# Designing a minibinder for a Bacillus DUF3846 domain-containing protein

Target sequence: MEKEPVIKGILVPPPGGERRVYKNVDIANDLKGYQTIVGGYIEVAYINAERTIAAIFNEEGKIIDLPANIDIGFDKIVGTVFIVGADGEEFRSLTEDERKIALEWLDKHMIN

Starting binder sequence: RVEIDFPATGRMISRMQSIEDLEELHGELSVIFDQSKDSIIQMAKVQNLMAKIERRIKAIEAAQ

Modelled complex:
């Protein structure tokens, strides 16, 4: 089993200006790294049926009243979101095709 | 191998009334957390249950 020490993903901060921003970033592939990015304990949701693209966000975000970021209809994801590839129980870097899928998904679901 | 039903355990924690029982469960989960270091996703799920217990204890204490 290969585990990437550094993960290429998409960082999606909540709205904070006139336009939404997101950026490609490299972050450490460990629990503390993900917790630092979201500012607390993490929750994982998958954005596609194959469960190959994951969104990582703050597990307690609604309790600590983080700003709304992504609306998926039945729920809102709050705070900073980090989007990565997934391979079963492991995270991995997004492929180029997965990045395109993730960006299209973000365009549909990011709150303005 | 012990499998955790995370949703069911979360619902059970929400209904628990005994701080002593909650503390015992928290300790059991802490051991499982240490045993889960090969899976970031499992570590996170166990840690989230432990945090839920901590919040449940605070809620019970606030109601006393």
């Amino acid at each position: 089993m290969e585990k990437e020490p550094v993960i290429k993903g998409i960082l999606v901060p909540p709205p904070g200006g006139e336009r939404r921003v997101y950026k490609n970033v490299d972050i450490a592939n460990d629990l503390k790294g993900y917790q630092t990015i979201v500012g607390g304990y993490i929750e994982v949701a998958y954005i596609n049926a194959e469960r190959t693209i994951a969104a990582i966000f703050n597990e307690e975000g609604k309790i600590i009243d983080l700003p709304a970021n992504i609306d998926i209809g039945f729920d809102k994801i709050v705070g900073t979101v980090f989007i990565v590839g997934a391979d079963g129980e492991e995270f991995r870097s997004l492929t180029e095709d997965e990045r395109k899928i993730a960006l299209e998904w973000l365009d549909k679901h990011m709150i303005n | 191998r012990v499998e955790i039903d995370f949703p069911a355990t979360g619902r059970m924690i929400s209904r628990m009334q005994s701080i002593e029982d909650l503390e015992e469960l928290h300790g059991e989960l802490s051991v499982i957390f240490d045993q889960s270091k090969d899976s970031i996703i499992q570590m996170a799920k166990v840690q989230n249950l432990m945090a839920k217990i901590e919040r449940r204890i605070k809620a019970i204490e606030a109601a006393q």

All structures and outcomes here come from a structural model, so they are likely but unverified predictions.

## The middle of the binder's helix 3

Claim: the design with A44G and N48F binds the target about as well as its parent, the best design so far. True or false?

Prediction: false; it binds worse. In the parent, binder A44 rests against target I42, while binder N48 hydrogen-bonds to that residue's backbone and touches target E59. Glycine only grazes target L31, and phenylalanine lies against target Y41, E59 and E60 without the hydrogen bond. The binder shifts, and its R55 loses a salt bridge to target E59 and contact with target I63. Either change could be responsible.

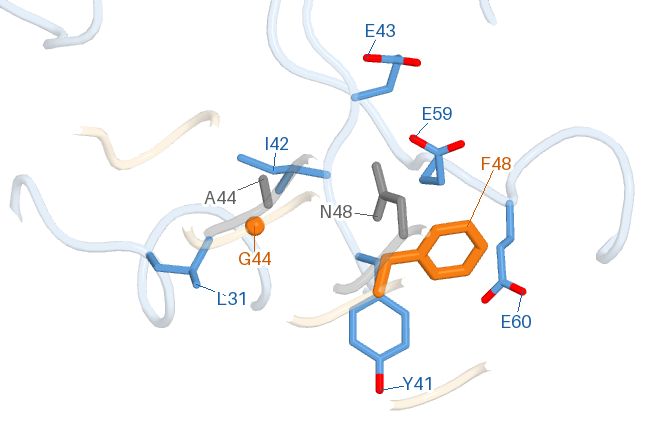
N48F and A44G near target Y41, I42, E59 and E60, with old side chains gray, new ones orange and target residues blue. The close-ups each come from a single predicted structure, whose polar contacts are dashed; some don't hold up in repeat predictions, and the text doesn't count them.

With N48V alone, in which direction does binding move, if at all?

Prediction: downward. Valine still touches target E59, but its hydrocarbon side chain cannot hydrogen-bond to the backbone of target I42. Leaving that polar backbone group without its partner probably explains the cost.

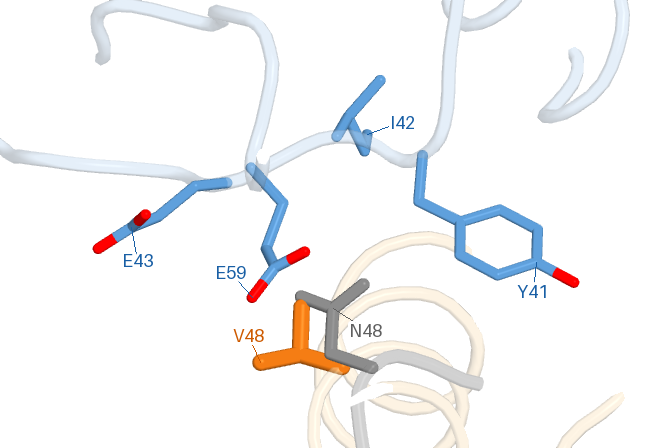
N48V near target I42 and E59.

Does binding survive A44L and N48R intact?

Prediction: no, it weakens greatly. The model finds no reliable placement for this binder, so there are no new contacts to read. Both side chains are larger than those that fit against target I42, which makes crowding a plausible cause.

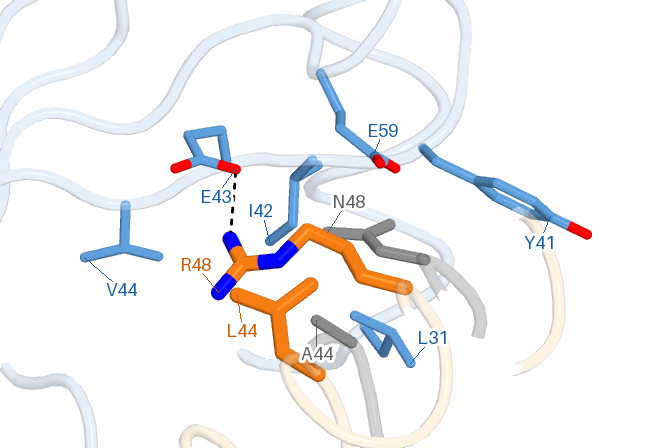
N48R and A44L near target I42, E43 and E59.

Could you say whether, after A44W and Q47R, the binder attaches better than before?

Prediction: no, it attaches far less well. Again the bound position is uncertain. The parent's Q47 hydrogen-bonds to target Q35 and lies against target Y41. Arginine may fit poorly there, or tryptophan may overfill the alanine's space beside target I42.

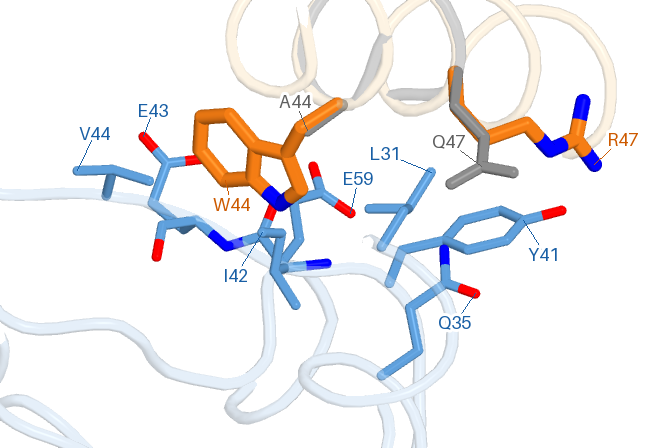
A44W and Q47R laid onto the parent's pose, near target Q35, Y41 and I42.

Which word fits binding with N48H, stronger or weaker?

Prediction: weaker. Histidine touches and hydrogen-bonds to target E59, but gives up the bond to the backbone of target I42. Together with the valine result, this suggests that polarity is not enough at binder position 48: the side chain needs to reach that particular backbone partner.

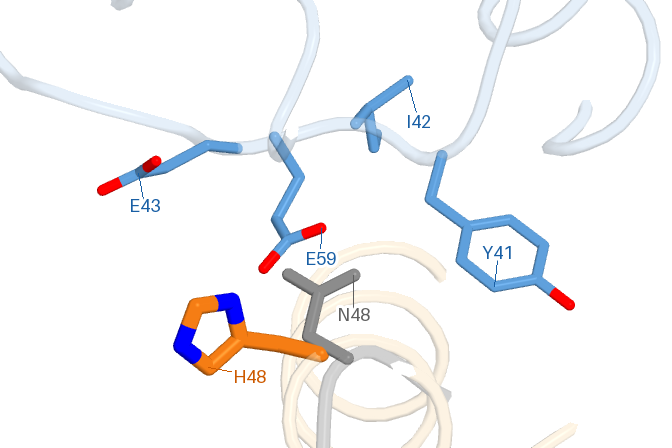
N48H near target I42 and E59.

## The binder's loop and the length of helix 3

Does D38H improve binding, or is it a liability?

Prediction: neither; it is about neutral. In this binder loop, aspartate and histidine both merely brush target E90. Removing a negative charge near a glutamate might seem useful, but the contact is probably too slight to matter. The starting design remains the parent.

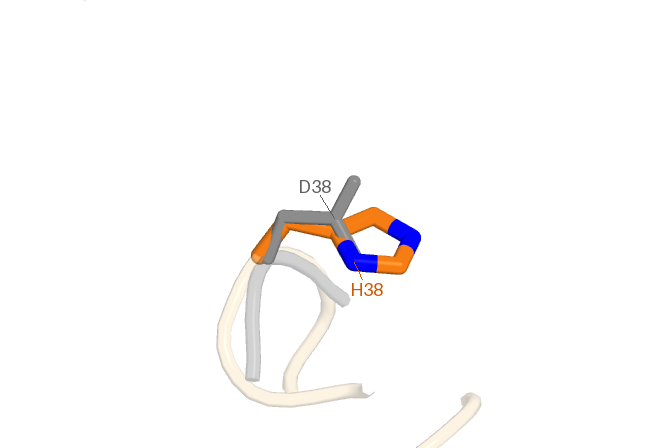
D38H, with no target residue close enough to be drawn.

Claim: the design with S39T and A51L binds about as well as the parent. True or false?

Prediction: false; it binds worse. Binder S39 hardly reaches target E89, whereas threonine hydrogen-bonds to its backbone and side chain and touches target E90 too. Leucine keeps the alanine's contact with target Y41 and extends to target E60. The added contacts do not explain the decline, though a greasy side chain against a charged glutamate may be unfavorable.

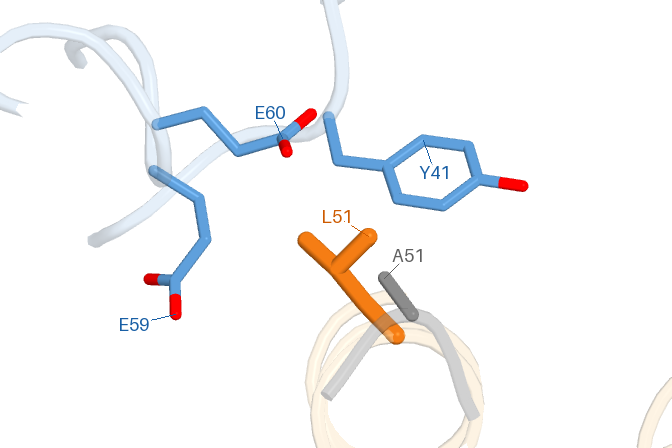
A51L near target Y41, E59 and E60.

Which way, if any, does binding move with Q42R and A51N?

Prediction: upward. Binder N51 stays against target Y41 and adds a hydrogen bond to target E60, a natural pairing of amide and carboxylate. Binder R42 loses the glutamine's hydrogen bond to target E89 and only skims it. However, binder R1 gains a salt bridge to that glutamate, and binder S39 a hydrogen bond to its backbone. The credit cannot be divided between the changes, and both are carried forward in the new parent.

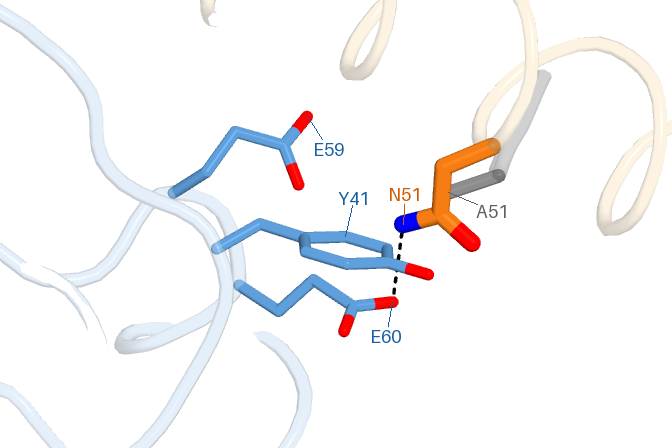
A51N near target Y41, E59 and E60.

Is binding still intact after Q47P and N51H?

Prediction: no, it is much weaker. No dependable bound structure emerges. The changes replace both binder residues that lie against target Y41, whose side chains also hydrogen-bond to target Q35 and E60. Proline tends to disrupt a helix, so it is a reasonable suspect, but histidine may contribute.

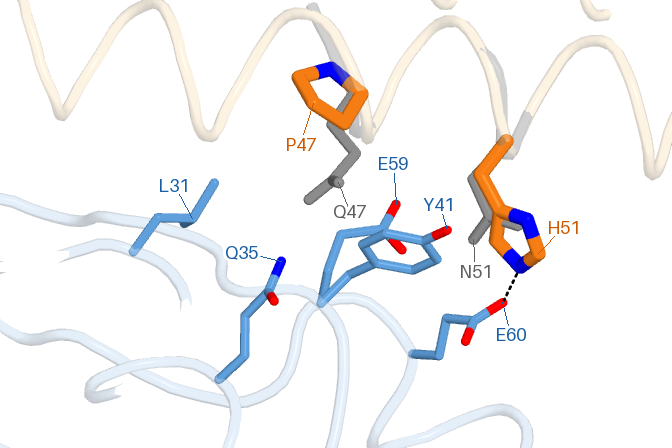
N51H and Q47P near target Q35, Y41 and E60.

## The binder's amino terminus and the start of helix 3

Would you say the binder attaches better after R1K and M43R?

Prediction: no, it attaches less well. Lysine keeps the positive charge of binder R1 but loses its salt bridge to target E89, making no lasting contact. Binder M43 packs against target L31, which arginine scarcely meets. A charged side chain is a poor match for leucine, though either loss could matter.

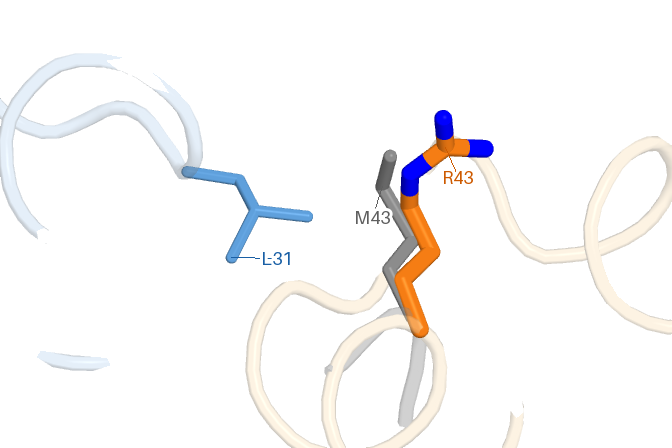
M43R near target L31.

Is binding stronger or weaker with S39H and I40K?

Prediction: weaker. Histidine touches target E89 without the serine's hydrogen bonds. Binder I40 nestles among target N29, D30, L31, Y34 and F91; lysine lets go of L31 and Y34 and forms salt bridges with target E2 and E90. New backbone hydrogen bonds to target E89 and E90 appear, but binder K45 comes near the like-charged target R51. The lost hydrophobic packing may outweigh the polar gains.

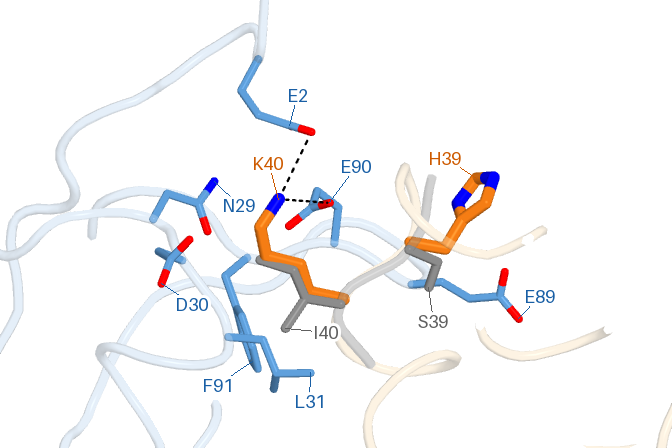
I40K and S39H near target E2, L31, E89, E90 and F91.

Is R42L an improvement or a liability?

Prediction: a liability. Arginine and leucine both make only glancing contact with target E89, although binder S39 now loses its hydrogen bond to that side chain. Arginine's charge may suit this acidic neighborhood even without a steady salt bridge.

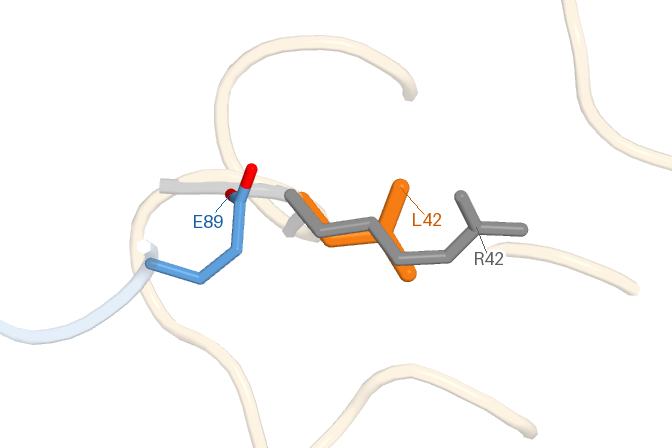
R42L near target E89.

## Positions facing target E59 and E60, and sites farther along

Claim: the design with F33Y and R55I binds about as well as the parent. True or false?

Prediction: false; it binds worse. At position 33 in the binder's helix 2, tyrosine sits against target L31 as phenylalanine does. Binder R55 forms salt bridges with target E59 and E60 and leans on target I63, while isoleucine only grazes E60. The lost charge pairing is the likelier cause, though it is not tested alone.

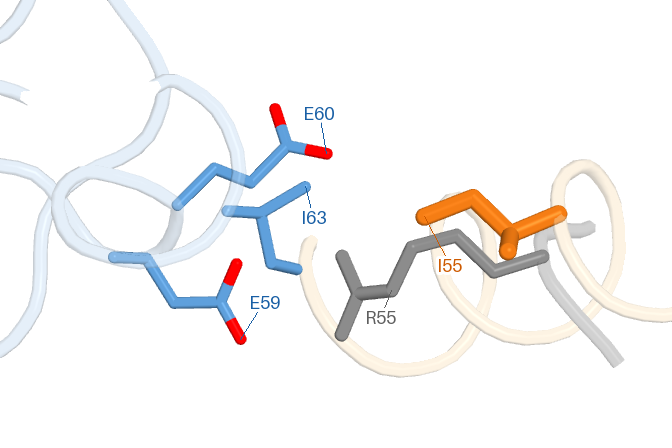
R55I near target E59, E60 and I63.

In which direction, if any, do A44K and R55H move binding?

Prediction: steeply downward. The model cannot place the binder with confidence. Histidine is shorter than arginine and mostly uncharged, so it is a poor substitute beside target E59 and E60. Lysine brings bulk and charge to the spot facing target I42. Every enlargement of binder A44 so far accompanies a large decline, but always with a second change.

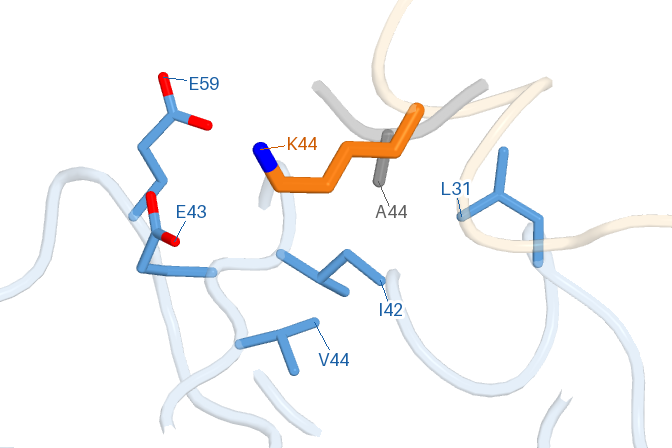
A44K near target L31, I42 and E59.

Does binding come through R1N and N51P intact?

Prediction: no, it weakens. Asparagine at binder position 1 loses the salt bridge to target E89. Proline still touches target Y41 but cannot hydrogen-bond to target E60. Binder S39 also loses its bond to the backbone of target E89, and binder R55 its salt bridge to target E59, perhaps because proline distorts the helix.

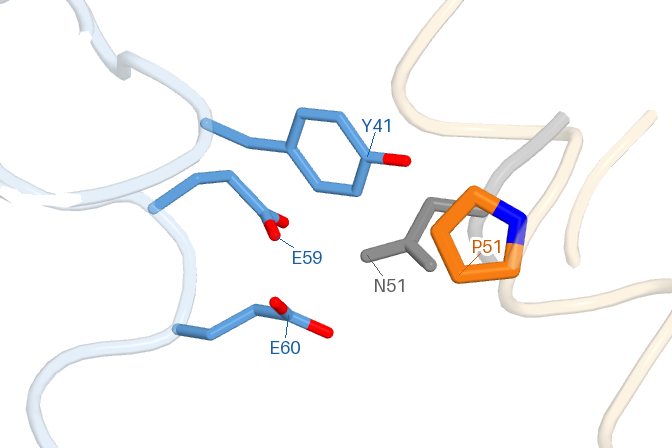
N51P near target Y41, E59 and E60.

## Around target Y41, E89 and F91

Can you tell whether the binder attaches better after I41M?

Prediction: no, it attaches about as before. Methionine lies against target E89 and F91 just as isoleucine does, suggesting that either hydrophobic shape serves here. The parent keeps I41.

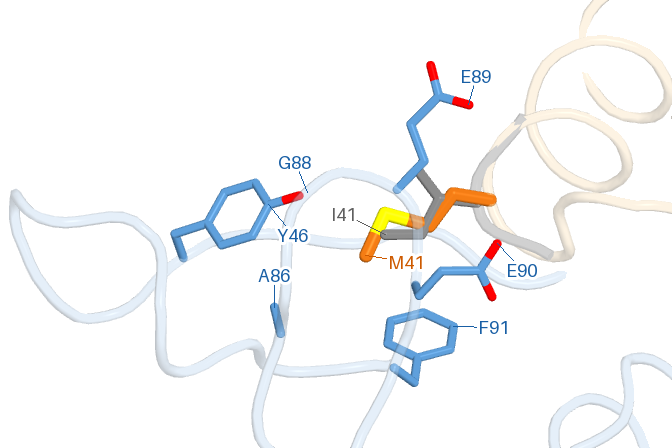
I41M near target E89 and F91.

Stronger or weaker: which describes binding with Q47W?

Prediction: much weaker. Tryptophan touches target L31, Q35 and Y41, and binder N51 gains a hydrogen bond to target Y41. Yet the glutamine's hydrogen bond to target Q35 is gone. This site seems to favor a slim, polar side chain over a broad ring, although the contacts do not fully explain so large a drop.

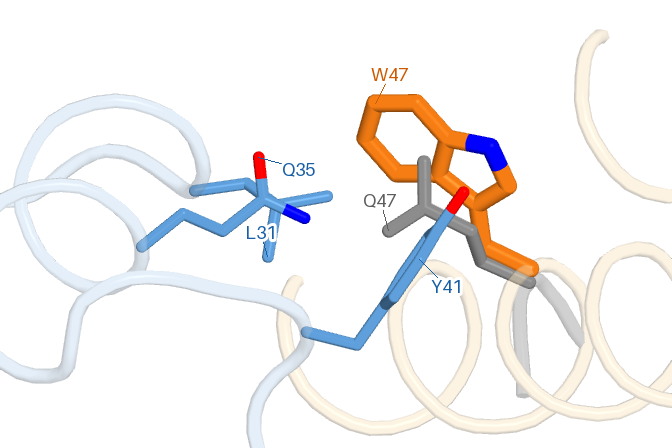
Q47W near target L31, Q35 and Y41.

Does S39A help binding, or is it a liability?

Prediction: it improves binding. Serine hydrogen-bonds to the side chain and backbone of target E89. Alanine instead packs against that residue, and its own backbone bonds to target E90. Binder I40 and I41 also gain backbone-to-backbone hydrogen bonds with target E89. The small side chain probably lets the chains settle together, which fits the declines in designs containing the larger threonine or histidine. S39A is carried forward in the new parent.

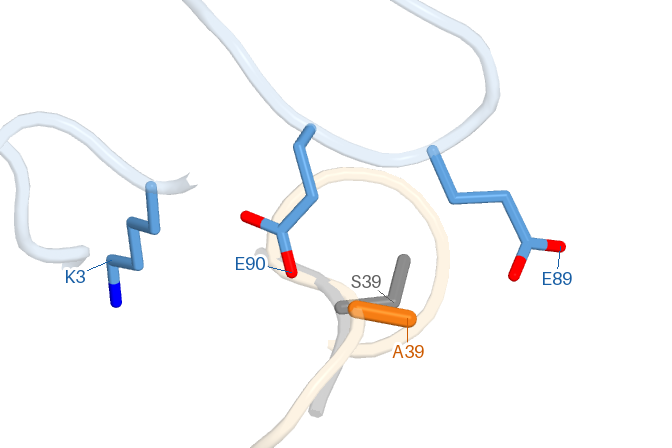
S39A near target E89 and E90.

Claim: the design with L25F and I41M binds about as well as the parent. True or false?

Prediction: true, about equally. Position 25 in the binder's helix 2 has no persistent target contact with either side chain. Methionine keeps the isoleucine's packing against target E89 and F91 and its backbone bond to E89, and also reaches target A86. Binder I40 gains a backbone bond to target E90, and binder R55 packs against target E60, to no clear benefit. Neither change is kept.

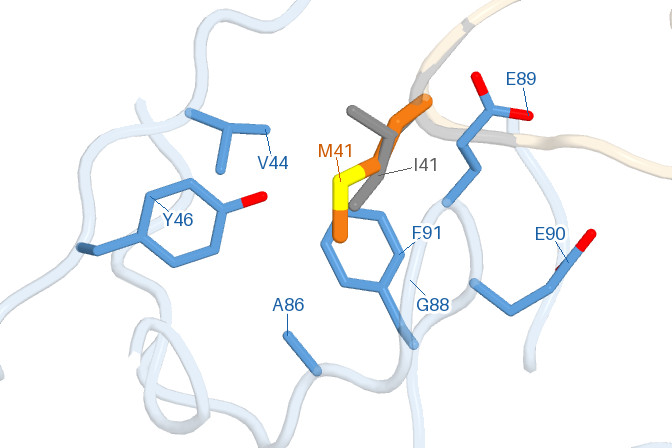
I41M near target A86, E89 and F91.

## The whole interface

The best design carries S39A, Q42R and A51N. It is predicted to bind far better than the starting design, and its interface is modelled with confidence.

Final binder sequence: RVEIDFPATGRMISRMQSIEDLEELHGELSVIFDQSKDAIIRMAKVQNLMNKIERRIKAIEAAQ

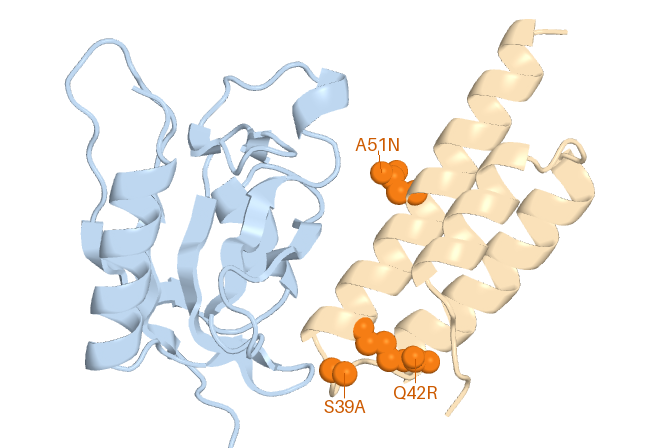
The final complex, with the target pale blue, the binder pale orange and side chains that differ from the start shown as orange spheres.

## What the predictions favor

Against the target's hydrophobic patch, the predictions favor nonpolar binder side chains: I40 among target L31, Y34 and F91, F33 and M43 on target L31, and isoleucine or methionine at position 41 on target F91. Beside target E89 and E90, they favor alanine at binder position 39, with the backbone supplying hydrogen bonds. The best design also has arginines at positions 1 and 42, the first paired with target E89.

Along helix 3, the favored binder has a small A44 against target I42, followed by well-placed amides: Q47 for target Q35, N48 for the backbone of target I42, and N51 for target E59 and E60. Binder R55 meets those same glutamates with a positive charge.

The predictions argue against replacing binder N48, putting a large ring at position 47 or putting leucine at position 42. With less certainty, because the changes come in pairs, they also discourage bulk or glycine at position 44, charge at 40 or 43, proline within helix 3, and loss of R1 or R55. Extra contacts alone are a poor guide, as several designs gain them and are still predicted to bind worse.